Q: The target is a tetratricopeptide repeat protein from Campylobacter: QKACDGGNALGCYNLGVLYAKGQGVRQDYQKAAQLYQKACDGGNALGCYNLGVLYAKGQGVRQDYQKAAQLYQKACDGGNAVGCYNLGVLYKNSQSFSTAKQYYGKACDLGLQLGCDGYRKLNERGVN

The starting minibinder is: MKTEEEKRRRLDDLLEAAEDEVERIEEETGEELDDEERFMEAIDYAAFQPGFQEVLEDNGLTANRFAAILERRLRERR

Folding the sequences together gives this model.
């Protein structure tokens, strides 16, 4: 296998998915998280996103919504619409409405209608 | 060697499996998920499937385009 250790972010991401599902290897969320981290550090936005999901759910890592938000931020900065959307949801749920509106808008611009809906609802409420 | 028909079938199967996961959760819990919850469950399921990136690549899709397609399908299914 082309070495994940060689800085191949896609390879690290793909291997992480195999460990998360236990396909061809014994399921190991801790190993999946390590591989997603390598993928994320190598610029793979889906690796950042999947790692964010593991932190949000506490799978293979101790649950940490702050860390999940940081990882969703990285996914969003890398152009991942779902990462932007999730970050908008997290900020909305913490009542940081202006920040939530910003990230919903980014998700909308990237093609997610749910982001457009979230942006519009906050805009209609007078959130700047 | 993958045919164009096989590539499309894998995409359709992935989309349907993600939609089915939402229904499985709703049946198991007895609760209807809202649009946000349904999308999040479906997209997380899909992103964790082995071969997800390959399916997208084979069909000329970005992850964002896949998410938009899935979002629309979930609304239509409800």
């Amino acid at each position: 296998q082309k070495a994940c250790d060689g800085g191949n972010a896609l390879g690290c991401y793909n291997l992480g998915v195999l460990y998360a599902k236990g396909q061809g290897v014994r399921q190991d969320y801790q190993k999946a998280a390590q591989l997603y981290q390598k993928a994320c550090d190598g610029g793979n936005a889906l690796g950042c996103y999947n790692l964010g999901v593991l932190y949000a759910k506490g799978q293979g890592v101790r649950q940490d919504y702050q860390k999940a938000a940081q990882l969703y931020q990285k996914a969003c900065d890398g152009g991942n619409a779902v990462g932007c959307y999730n970050l908008g949801v997290l900020y909305k749920n913490s009542q940081s409405f202006s920040t939530a509106k910003q990230y919903y808008g980014k998700a909308c611009d990237l093609g997610l209608q749910l982001g457009c809906d979230g942006y519009r609802k906050l805009n209609e409420r007078g959130v700047n | 060697m993958k045919t164009e028909e096989e590539k499309r079938r894998r995409l359709d199967d992935l989309l349907e499996a993600a939609e089915d996961e939402v229904e499985r959760i709703e049946e198991e819990t007895g609760e209807e998920l809202d649009d946000e919850e349904r999308f999040m469950e479906a997209i997380d399921y899909a992103a964790f499937q082995p071969g997800f990136q390959e399916v997208l690549e084979d069909n000329g899709l970005t992850a964002n385009r896949f998410a938009a397609i899935l979002e629309r399908r979930l609304r239509e299914r409800r």

Where do they meet?

A: All structures and outcomes here are model predictions, not experimental results. The site is a largely helical surface rich in leucine, valine and tyrosine. Binder helix 2 supplies much of the contact, with the following loop and helix 3 near target L10 to Q23, and helix 4 reaching target L112 to D117.

Q: Binder F48, in helix 2, rests against target A20, Y36, N50, V53 and L54, and loop residue P50 against target V17, L18, K21 and Q23. Would F48M with P50L improve the design?

A: No, a predicted setback. M48 keeps only target N50 and V53, and L50 only L18 and Q23, although binder E41 gains a salt bridge to target K57. Both rings probably fit better than flexible chains.

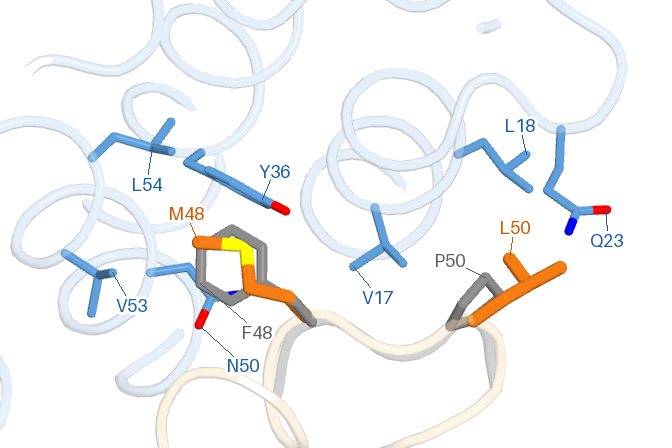
F48M and P50L near target V17, L18, Y36 and V53, with old side chains gray, new ones orange and target residues blue. Each close-up shows one of several predicted models, with close polar atoms joined by dashes; a bond that most other predictions lack is treated as absent in the text.

Q: Binder Q53, in helix 3, touches target L10, Y13 and L46. Would you expect Q53E to help engagement?

A: No, predicted engagement seems unaffected, so the edit is dropped. Glutamate retains only target L10, suggesting that glutamine's other contacts add little.

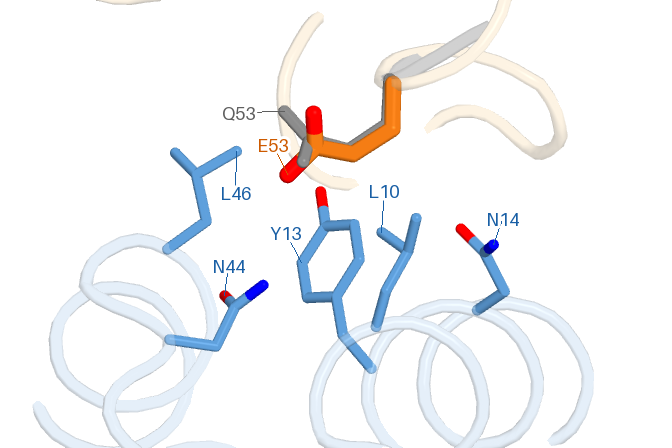
Q53E beside target L10, Y13 and L46.

Q: Binder E71, in helix 4, lies along target L112, Q113 and L114, hydrogen bonding to the backbone of the last two. Is the E71R candidate worse at binding?

A: Yes, it is predicted to be far worse. No reliable pose emerges, so its contacts are unknown. Arginine presumably cannot replace a carboxylate accepting backbone hydrogen bonds.

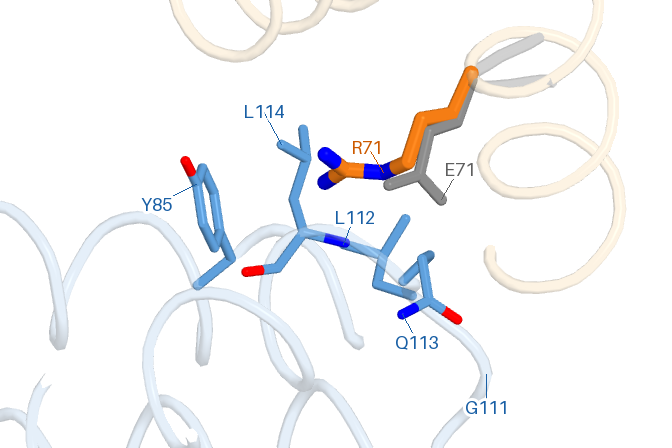
E71R overlaid on the earlier design's pose, near target L112, Q113 and L114.

Q: Binder F39, in helix 2, contacts target V82 and shares target L112 and L114 with E71. Gain, loss or no change from F39I with E71F?

A: A large predicted loss. Each new residue touches only target L114. The backbone hydrogen bonds vanish, as does binder R75's salt bridge, and contacts gained elsewhere apparently cannot compensate. Either edit could be responsible.

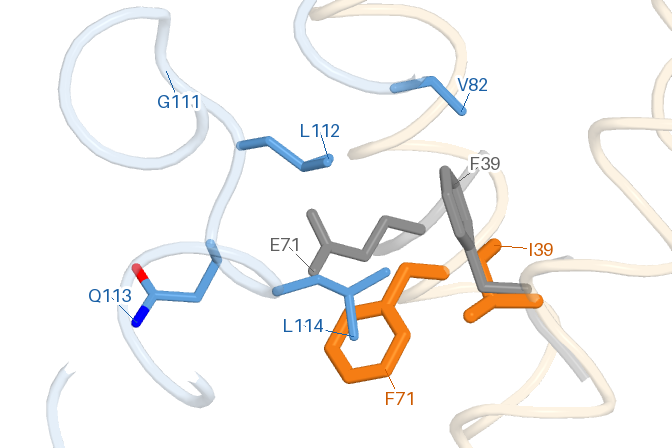
F39I and E71F near target V82, L112 and L114.

Q: Binder R75, in helix 4, pairs with target D117, while F48 covers the patch around target Y36. How do F48I and R75Q affect the bound state?

A: The modelled complex is greatly destabilised. I48 touches only target K21, and Q75 makes no lasting contact. Lost aromatic packing and lost charge pairing may both matter.

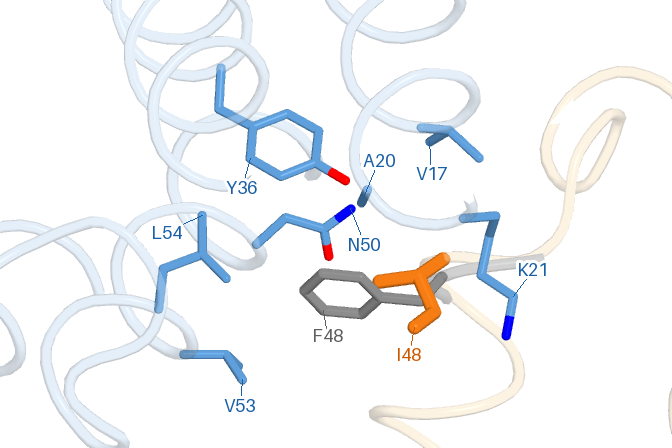
F48I near target K21, Y36, N50 and L54.

Q: Binder A47, in helix 2, hydrogen bonds through its backbone to target Y13 and N50. Does A47Y push affinity up or down?

A: Up, in the prediction, making this the best design so far. Tyrosine keeps those bonds and adds packing against target L46, Y49 and V82, though binder D44 loses contact with target V53. The ring likely covers hydrophobic surface that alanine cannot reach.

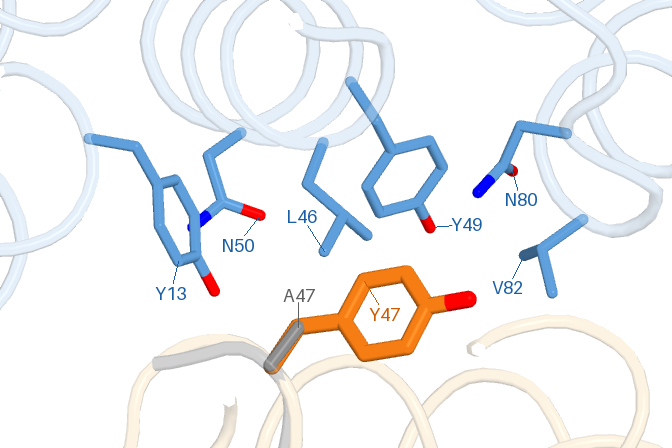
A47Y among target Y13, L46, Y49, N50 and V82.

Q: With Y47 carried forward, binder A68 in helix 4 just grazes target G111. Would A68R be an improvement?

A: No, it is predicted to be a lateral change, and A68 stays. Arginine merely brushes target G111, L112 and Q113, so the position seems peripheral.

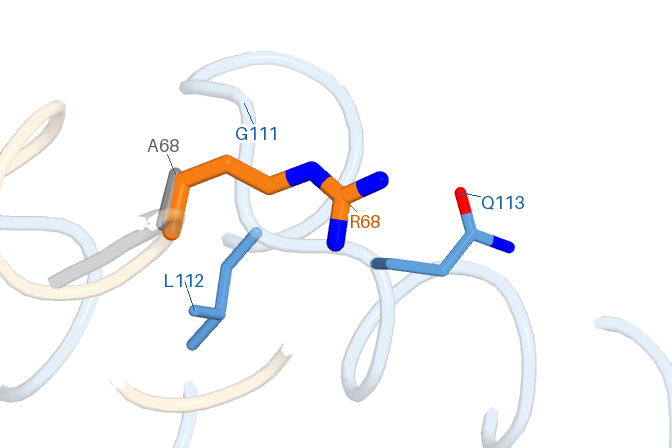
A68R beside target G111, L112 and Q113.

Q: Binder F52, in helix 3, now skims target Y13 and L46, and A63, in helix 4, sits against that same leucine. Should F52Y with A63L help engagement?

A: No, the pair is expected to hinder it severely. Both new residues contact target L46, so the contacts don't explain the result.

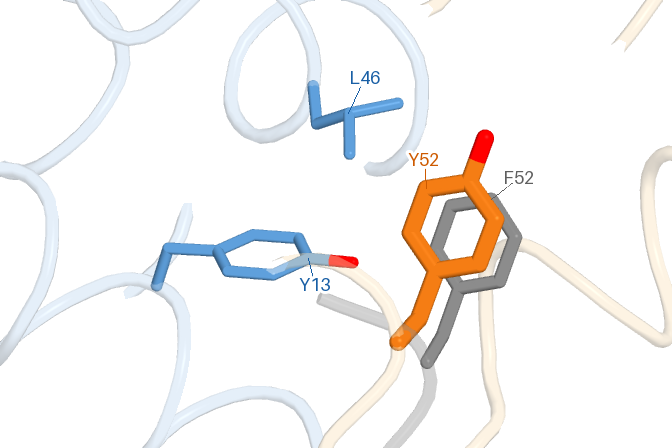
F52Y beside target Y13 and L46.

Q: Binder D44, in helix 2, hydrogen bonds to target Y49, and N64, in helix 4, to the backbone of target G79 and A81. Is a candidate with D44F and N64L worse than the best design so far?

A: Yes, far worse in the prediction, with no dependable pose. Neither hydrophobic side chain can make those bonds, a plausible cause, though their effects cannot be separated.

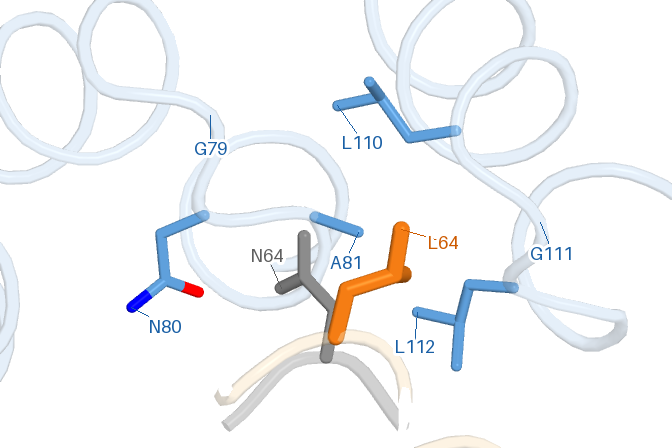
N64L near target G79, N80 and A81.

Q: Binder F39 still meets target V82, L112 and L114, and P50 the patch around target V17. Gain, loss or no change from F39L with P50D?

A: A large computed loss. L39 loses target V82, and D50 loses target V17 and K21. Reduced packing and a charge beside target L18 may outweigh a new salt bridge from binder D44 to target K57.

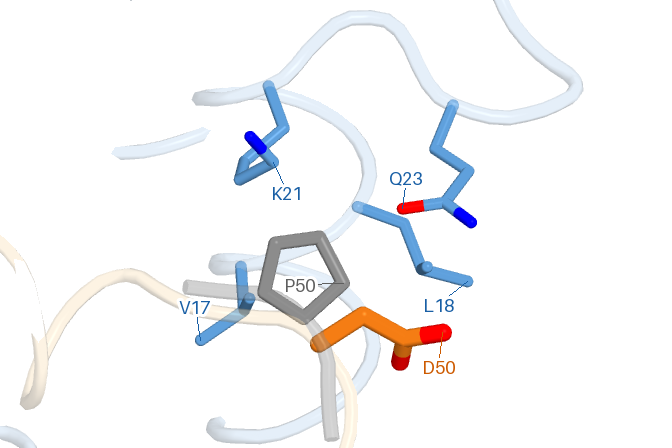
P50D beside target V17, L18, K21 and Q23.

Q: Binder Q53 now rests only on target L10, while F52 lightly touches target Y13 and L46. How would you characterise the impact of F52L with Q53V?

A: The modelled bound state is stabilised, and both edits join Y47 in the best design so far. L52 remains marginal, while binder V53 meets target L10 and Y13. A compact hydrophobic residue may suit that patch, but the credit belongs to the pair.

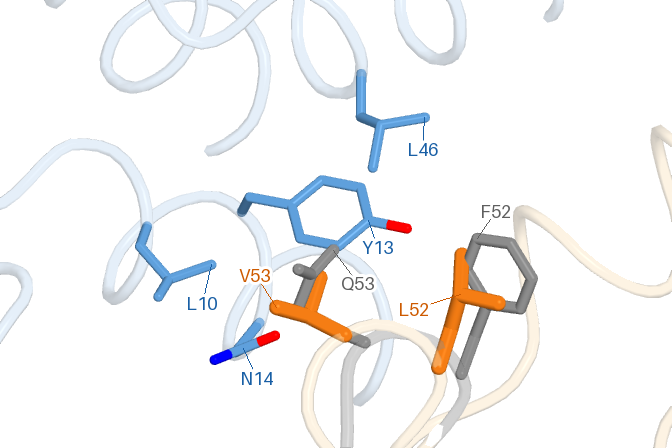
F52L and Q53V near target L10, Y13 and L46.

Q: Binder D35, in helix 2, hardly reaches target L114. Does D35M move affinity up or down?

A: Neither direction, it seems from the prediction, so D35 stays. Methionine also only grazes that leucine, probably too lightly to matter.

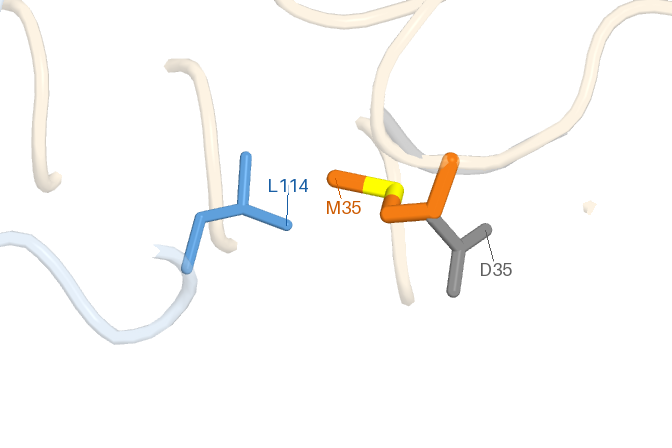
D35M beside target L114.

Q: Binder N64 and E71 hold the target backbone around G79 and L114, respectively. Would N64M with E71D improve on the best design so far?

A: No, a major predicted setback. M64 touches target L110 instead, and D71 scarcely reaches target L112 to L114. Losing both sets of hydrogen bonds is the likely cause.

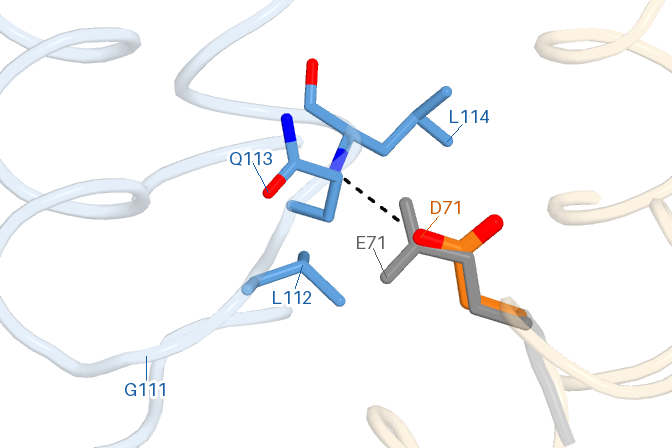
E71D near target L112, Q113 and L114.

Q: Binder A67, in helix 4, has faint contact with target V82 and L112. Would you expect A67Y to help?

A: No, it should greatly hinder predicted engagement. Tyrosine hydrogen bonds to target N80 and presses against V82, but binder I43 and Y47 lose that valine, and binder M40 loses target N86. The ring probably crowds its neighbours.

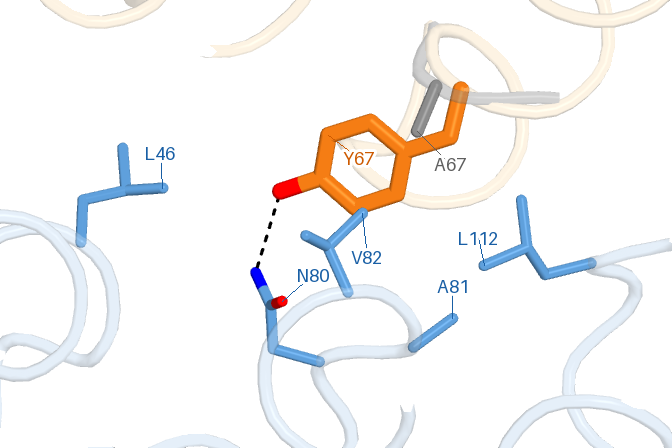
A67Y near target N80, V82 and L112.

Q: Binder E36, in helix 2, leans on target Y85 and hydrogen bonds to it. Is the E36Q candidate worse at binding?

A: No, it is predicted to be equivalent, and E36 stays. Glutamine keeps both interactions and adds target V89, so the charge appears dispensable.

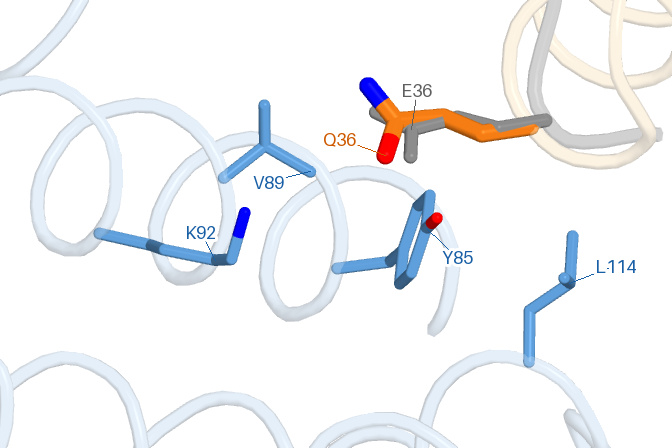
E36Q beside target Y85, V89 and K92.

Q: Binder L52 skims target Y13 and L46, and E71 bonds to the backbone of target Q113 and L114. Gain, loss or no change from L52M with E71D?

A: No predicted change, and neither is kept. M52 stays marginal, while D71 touches target L112 and L114 and retains the L114 backbone bond. Aspartate can apparently serve here, suggesting that the earlier setback involves N64M, alone or in combination.

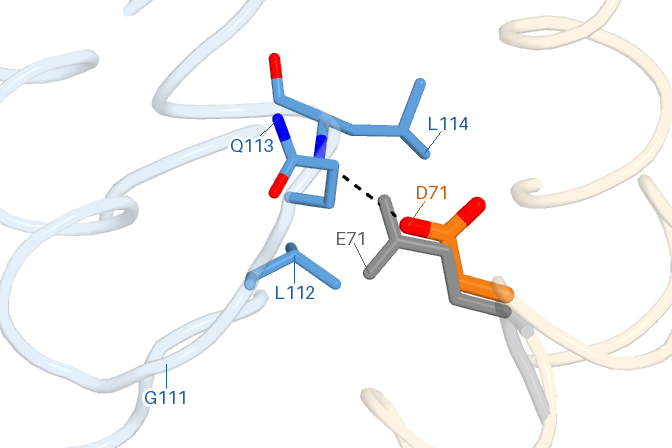
E71D beside target G111, L112, Q113 and L114.

Q: Which design is best overall?

A: The one carrying A47Y, F52L and Q53V, which has a confidently modelled interface and is predicted to bind better than the start: MKTEEEKRRRLDDLLEAAEDEVERIEEETGEELDDEERFMEAIDYAYFQPGLVEVLEDNGLTANRFAAILERRLRERR

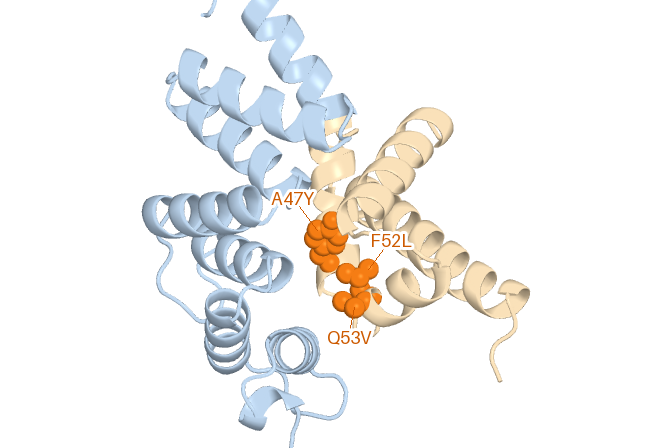
The final complex, with the target pale blue, the binder pale orange and side chains that differ from the start as orange spheres.

Q: What does this target want from a binder?

A: The predictions favor a hydrophobic face on binder helix 2, made of F39, M40, I43, Y47 and F48, with Y47 the only individually isolated gain. Beside it they favor P50 and the L52 and V53 pair. The binder's polar anchors are D44, N64, an acid at 71 facing the target backbone, and R75 opposite target D117, though several are judged only through paired edits. Binder positions 35, 36 and 68 tolerate the edits tried.

They disfavor arginine at binder position 71, tyrosine at 67, enlarging 52 and 63 together, and combinations that remove the rings at 39, 48 or 50 or the hydrogen bonds of N64. Added bulk seems to help where it covers open hydrophobic surface without displacing its neighbours from the target.